The target was a cell division protein from Paenibacillus. Its site consisted of an exposed strand edge, nearby hydrophobic side chains and an adjoining loop.

Target sequence: MMRSRKKSARRSQGPATLISQGSQVEGKLICESDLRIDGQFQGDIESTGEVTIGELAVARSNITAKEVFIAGKVYGDVAAEERLTITRTGQMYGDVVASSLIIMEGGVLNGASRMEHQASSGNSGTASDARHLPQPEAG

Starting minibinder, 65 residues: SRKRIRLEMPVKGKSQAEAERRMRREVAELERDFKAMPLKGPRVTVAMEKSGNEVTADMIMEAEQ

The predicted pose of the binder on its target:
Amino acid sequence: MMRSRKKSARRSQGPATLISQGSQVEGKLICESDLRIDGQFQGDIESTGEVTIGELAVARSNITAKEVFIAGKVYGDVAAEERLTITRTGQMYGDVVASSLIIMEGGVLNGASRMEHQASSGNSGTASDARHLPQPEAG
Amino acid sequence: SRKRIRLEMPVKGKSQAEAERRMRREVAELERDFKAMPLKGPRVTVAMEKSGNEVTADMIMEAEQ
């Protein structure tokens, strides 16, 4: 009998999935790596990496991360150090602060957005591109 | 390189026993999801505090990538 349960599977690639579809979790998440949510979550999410909200997920959350990828629904504010991407199935209701924002065809952002380039601001005085300390090589 | 996820979650119930049962279920599901990731050496540590009808879990999920 090998009719195993090959149901519609969850093919997660890239970030590991925490909070499976069907689960509902409330709390505060602090992650030092990438994170994917496929269920329902309520509470703050902070990550030093990428946070992905899967297509069936609902996050009632303020999210702070390096990058945020929204394919499901987010109710709350997002602060992405680098980029926020909202896919064709993604819906976000809240304000965004990010260096770059991509909204694919079909995605929804209902809220204010503010793009903050990091500017060059190096801090010491005004810089144009005098801030010659790049950083982004992180791989 | 290391992967670390910390989740602090409270659960309330009509009694402390109910809150504990719900919390154990939530923890078990999260632990299962984390350990199903394609990671090396997954380890989950859970600390729980109980107060009245509320249980708070502090979960730390670590692994190597």
């Amino acid at each position: 009998m090998m009719r195993s349960r090959k149901k519609s599977a969850r093919r997660s690639q890239g970030p590991a999935t925490l909070i499976s579809q069907g689960s509902q979790v409330e709390g505060k998440l602090i992650c030092e790596s990438d994170l994917r949510i496929d269920g329902q979550f309520q509470g703050d999410i902070e990550s030093t990496g990428e946070v992905t909200i899967g297509e069936l997920a609902v996050a009632r959350s303020n999210i702070t991360a390096k990058e945020v990828f929204i394919a499901g629904k987010v109710y709350g504010d997002v602060a992405a150090e680098e980029r926020l991407t909202i896919t064709r199935t993604g819906q976000m209701y809240g304000d965004v602060v990010a260096s770059s924002l991509i909204i694919m065809e079909g995605g929804v952002l209902n809220g204010a957005s503010r793009m903050e380039h990091q500017a060059s601001s190096g801090n010491s005085g005004t810089a144009s591109d005098a801030r010659h300390l790049p950083q982004p090589e992180a791989g | 390189s290391r992967k670390r996820i910390r989740l602090e979650m409270p659960v309330k119930g009509k009694s402390q026993a109910e809150a504990e049962r719900r919390m154990r279920r939530e923890v078990a599901e999260l632990e299962r999801d984390f350990k199903a990731m394609p990671l090396k050496g997954p380890r989950v540590t859970v600390a729980m505090e109980k107060s009245g009808n509320e249980v708070t879990a502090d979960m730390i999920m670590e692994a190597e990538q």

The binder's first strand paired with that edge, with R4, R6 and E8 making backbone hydrogen bonds to target E32, I30 and K28. Its first helix lay against the target loop around L18 and S20. Each trial applied one or more substitutions to the best binder so far, called the template. All structures described here, and all gains and losses, were computed rather than measured.

Trial 1 combined D33N and S51K. On the first helix, D33 had rested against target L18 and hydrogen-bonded to target S20, while S51, on the second strand, had no lasting target contact. The variant scored above the starting design and became the template. N33 gave up a bond to the target S20 backbone but made one to the L18 backbone, and binder E29 gained a bond to target S20. Unlike aspartate, asparagine has a side chain that can donate a hydrogen bond to a backbone carbonyl. That may have helped, although S51K could share the credit.

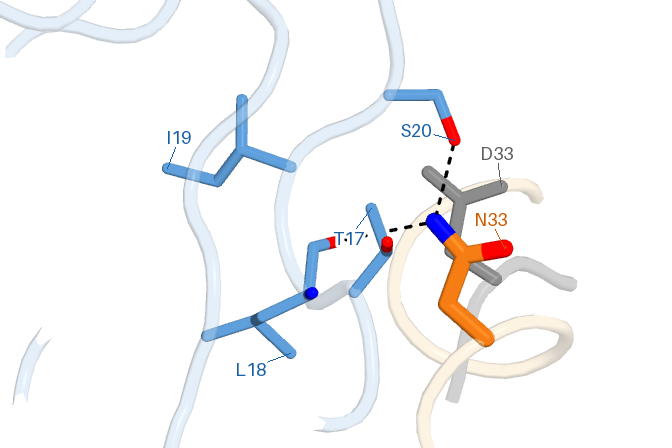
D33N near target T17, L18, I19 and S20, with the old side chain gray, the new one orange and target residues blue. In every panel, a dashed line is a polar contact in that particular model; the text follows the consensus of the predictions, so the two can differ.

Trial 2 introduced M9R and E26L. Binder M9 had lain against target V25, and binder E26 had hydrogen-bonded to target S23. The pair was predicted to diminish binding greatly. No reliable pose emerged. A charge beside the nonpolar valine may have been costly, but the two effects could not be separated.

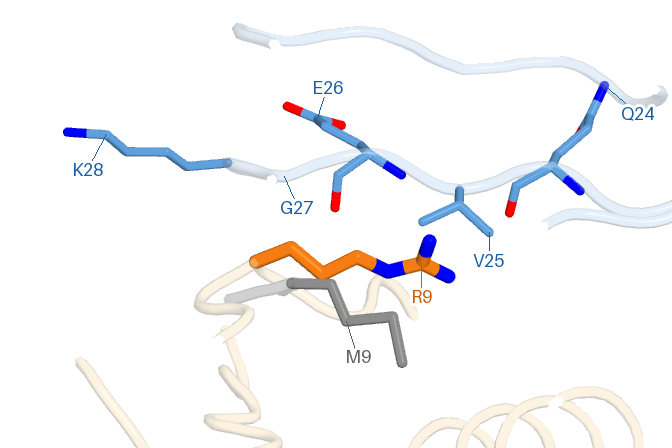
M9R, with the variant laid onto the template's pose, near target Q24 to K28.

Trial 3 made L30Q, replacing a helix leucine that sat against target L18. This was expected to hurt. The glutamine only grazed target L18, I19 and V25, suggesting that a polar amide was a poor match for this greasy patch.

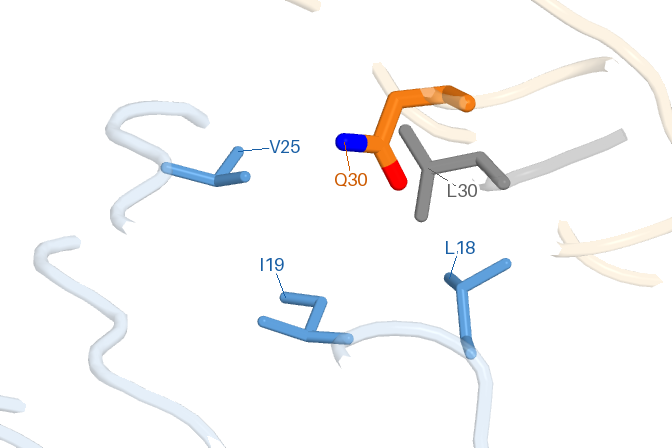
L30Q beside target L18, I19 and V25.

In trial 4, N33H replaced the asparagine that bonded to target S20 and the L18 backbone. It scored far below the template. Histidine kept only the S20 bond, and binder M9, E29 and L30 also lost contacts. The ring probably could not reproduce the amide's geometry and disturbed the surrounding fit.

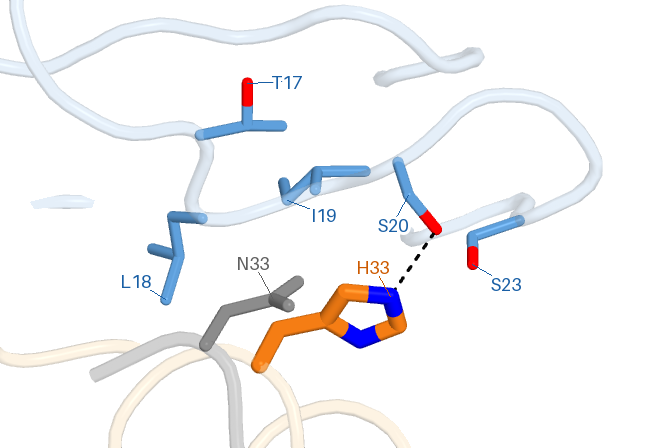
N33H with target T17 to S20 and S23.

Trial 5 paired K3M and R6L on the first strand, where K3 had touched target S33 and R6 had bonded to target I30 through the backbone. Together they were predicted to diminish binding. Both contacts survived, but binder L7 lost touch with target F41. The cost may have come from a shifted strand or from removing positive charges near target E32 and D34.

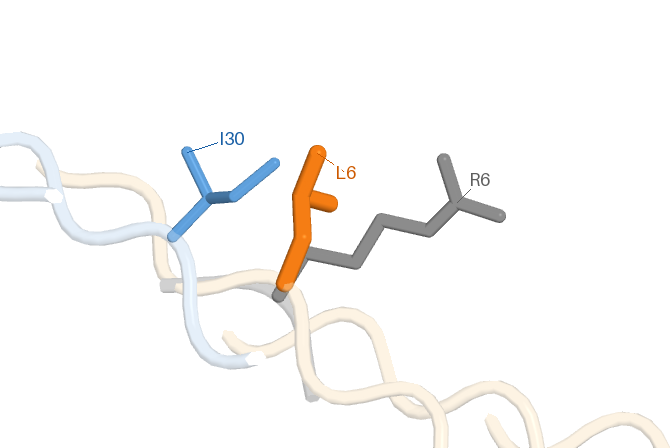
R6L next to target I30.

Trial 6 tested I5Y and M37I. Binder I5 had leaned on target C31, and M37, in a loop, had covered target A16 and L18. The variant fell far below the template and could not be placed with confidence. A bulky ring or a branched side chain might have crowded this region, but neither was tested alone.

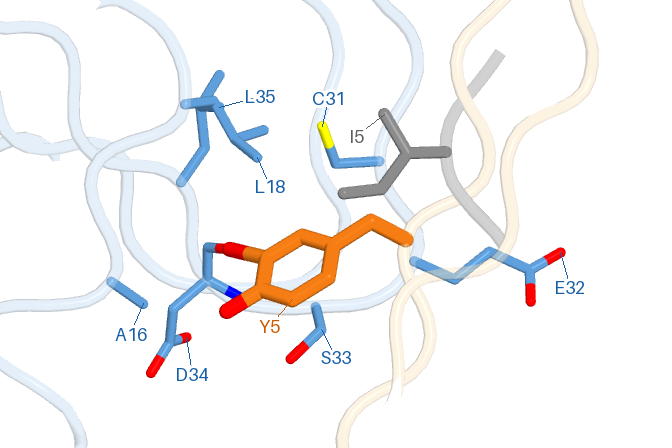
I5Y among target A16, L18 and C31 to L35.

Trial 7 returned to the leucine facing target L18, with L30F. The substitution was expected to hurt badly. Phenylalanine reached target L18, I19 and V25, yet binder L7 lost its contact with target F41. The larger ring may have gained its contacts at the strand's expense, so touching more residues need not mean fitting better.

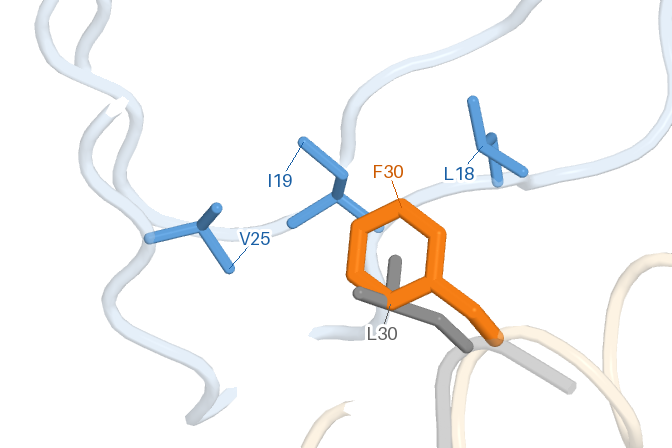
L30F beside target L18, I19 and V25.

Trial 8 brought together R6K and M61R. R6 had paired with target I30, and M61, on the third strand, had touched target L18. The changes were predicted to diminish binding sharply, and no dependable complex was obtained. Because R6K was conservative, a charge against the target leucine seemed the likelier cause, though this was not isolated.

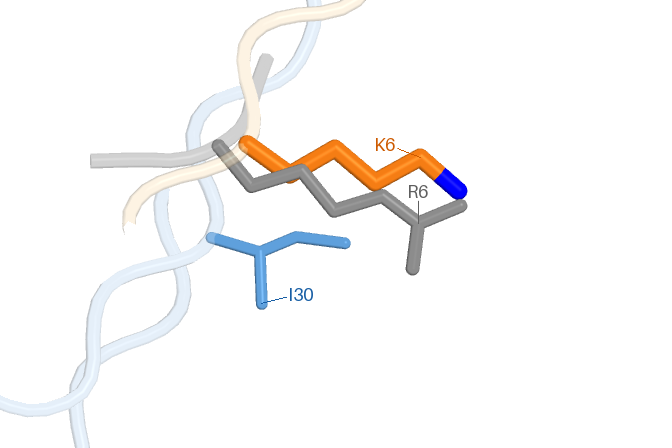
R6K next to target I30.

Trial 9 made E8D and M37Y. E8 had bonded to the backbone of target K28, while M37 had rested on target A16 and L18. The result scored far below the template, with no trustworthy pose to inspect. Aspartate generally suits strands poorly, and tyrosine is bulkier and stiffer than methionine, so either could have contributed.

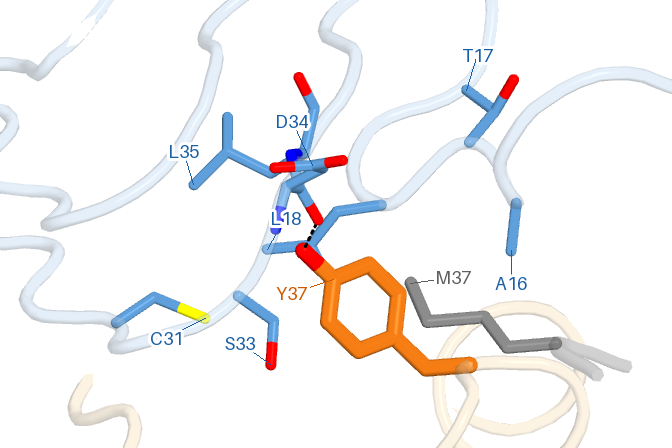
M37Y near target A16 to L18, C31 and S33 to L35.

Trial 10 changed helix neighbours with E29D and L30P. E29 had hydrogen-bonded to target S20 and S23, and L30 had met target L18. These substitutions were expected to hurt severely. The binder's placement became uncertain. Proline lacks the backbone NH that a helix uses and probably distorted it, while the shorter aspartate may have fallen short of the serines.

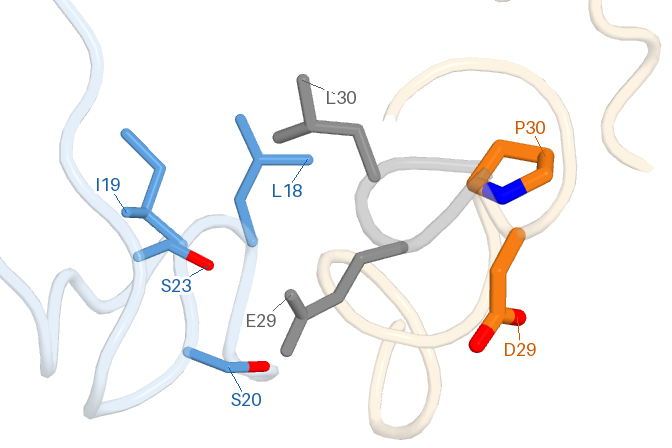
E29D and L30P, with the variant laid onto the template's pose, near target L18, I19, S20 and S23.

Trial 11 made E26I, replacing the helix glutamate that bonded to target S23. It was predicted to boost binding and was carried into the template. Isoleucine lost that bond and only brushed target Q24 and V25. Such light contact did not explain the gain well, though removing a charge near a nonpolar surface may have helped.

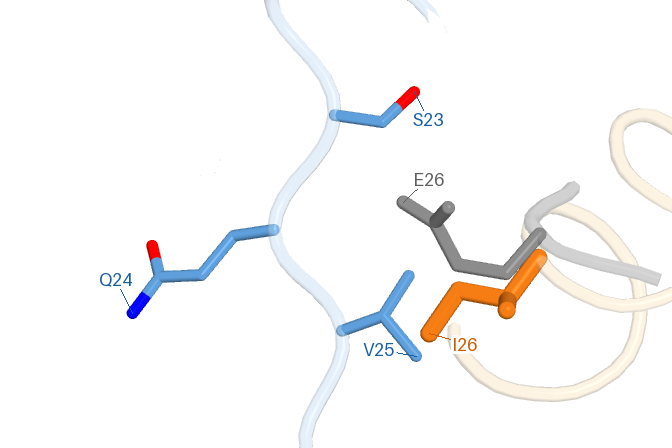
E26I beside target S23, Q24 and V25.

Trial 12 combined I26L and N33Y. I26 had skimmed target Q24 and V25, and N33 had bonded to target L18 and S20. The variant scored far below the new template. Binder L26 and L7 now met target V25, while Y33 lay against target L18 and S20 without hydrogen bonds. Losing those bonds plausibly outweighed the added packing, although I26L may also have mattered.

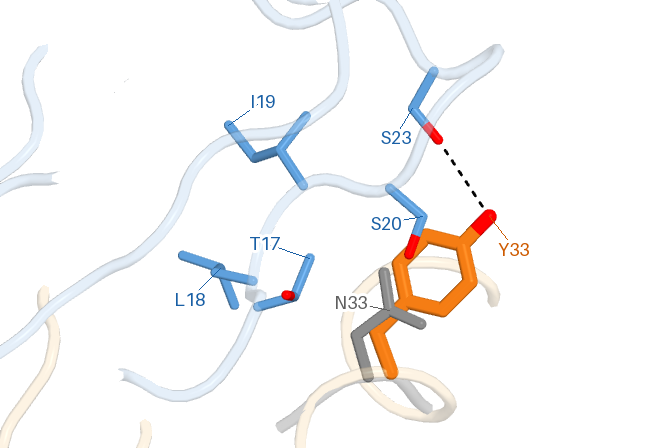
N33Y with target T17 to S20 and S23.

Trial 13 tried K3S and N33L, altering the lysine against target S33 and the asparagine bonded to target L18 and S20. The pair was predicted to diminish binding substantially. Both new side chains made only glancing contact. Leucine could not replace the amide's hydrogen bonds and serine had less reach than lysine, so both ends of the interface may have loosened.

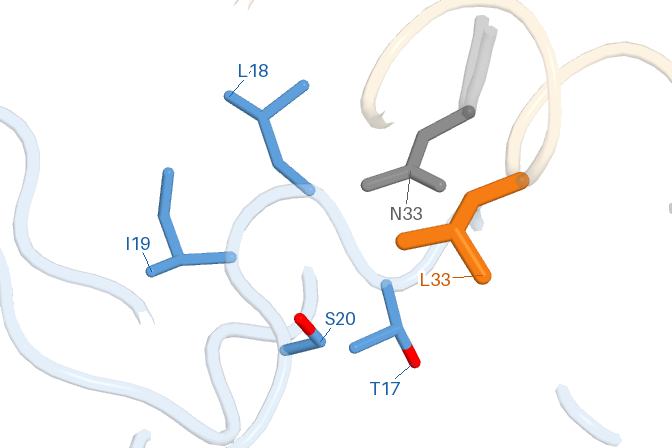
N33L near target T17, L18, I19 and S20.

Trial 14 introduced E8Q and T45S. E8 had paired with target K28 through the backbone, and T45, on the second strand, had no persistent target contact. The variant scored far above the template and replaced it. Q8 kept the backbone bond, S45 still made no regular contact, and binder Q65 gained a hydrogen bond to target S33. These contacts did not readily explain so large a gain or show which substitution produced it.

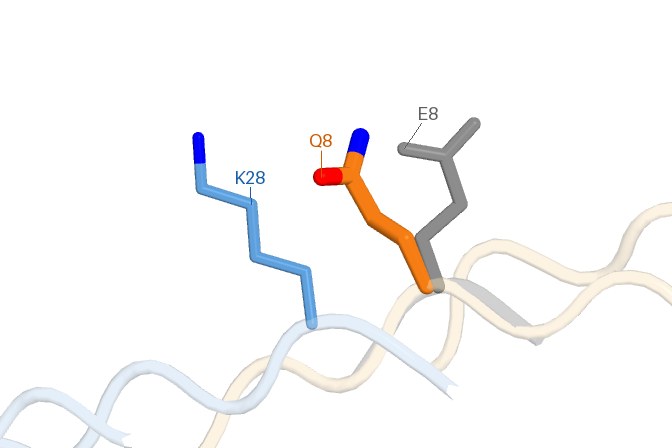
E8Q next to target K28.

In trial 15, I5M replaced an isoleucine that by then touched both target L18 and C31. It was expected to hurt. Methionine kept both contacts. Elsewhere, binder R4 and E29 gained hydrogen bonds, while K3 and Q65 lost theirs to target D34 and S33. Isoleucine, branched close to the backbone, may have held the strand more steadily.

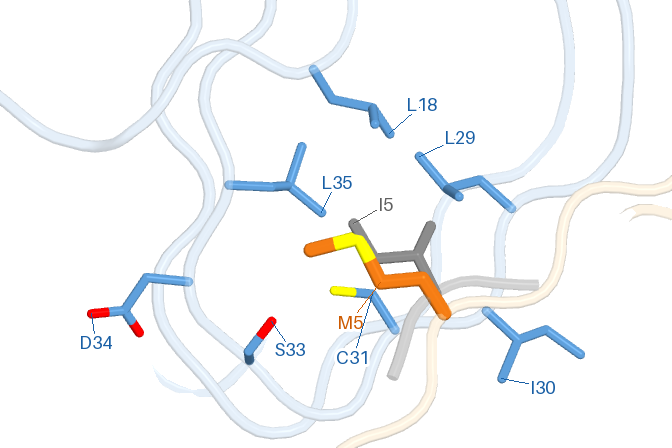
I5M among target L18, L29 to C31 and S33 to L35.

Trial 16 combined R6Q and L30I, at residues that had contacted target I30 and L18, respectively. It scored far below the template. Both contacts remained and binder E29 gained bonds to target S20, but binder K3, I5 and M9 lost contacts with target D34, L18 and V25. Altered branching at position 30 or the lost charge at position 6 may have shifted the fit.

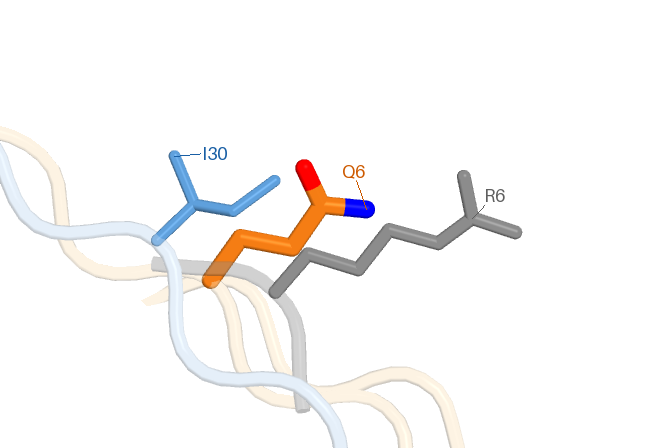
R6Q next to target I30.

The best design came from trial 14. It carried E8Q, E26I, D33N, T45S and S51K, and scored far above the start, with a confidently predicted interface.

Final sequence: SRKRIRLQMPVKGKSQAEAERRMRRIVAELERNFKAMPLKGPRVSVAMEKKGNEVTADMIMEAEQ

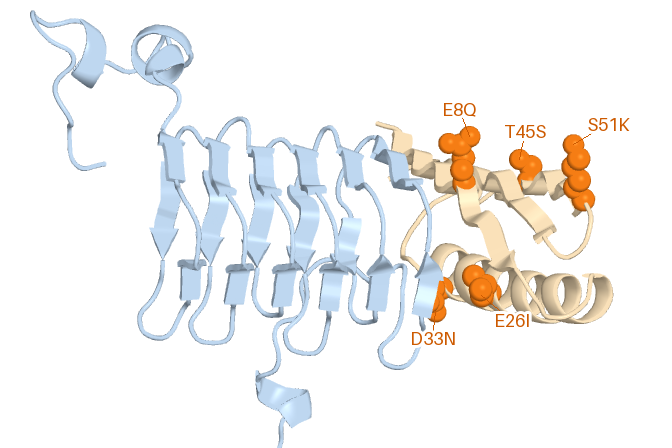
The whole final complex, with the target pale blue, the binder pale orange and side chains that differ from the start as orange spheres.

The predictions favored a binder strand whose positions 4, 6 and 8 paired with the backbone of target E32, I30 and K28, with binder R2 forming a salt bridge to target E32. Nonpolar binder residues I5, L7 and M9 covered the adjacent surface, while L30, M37 and M61 gathered around target L18. Single substitutions supported isoleucine at binder positions 5 and 26, leucine at 30, and asparagine at 33, whose small amide bonded to the target loop. Glutamine at 8 was favored in company with T45S.

The predictions argued against a polar or aromatic residue at binder position 30, and against rings or leucine at 33. Paired substitutions also cautioned, less certainly, against putting charges at 9 or 61, placing proline in the helix, and replacing K3, R6 or M37.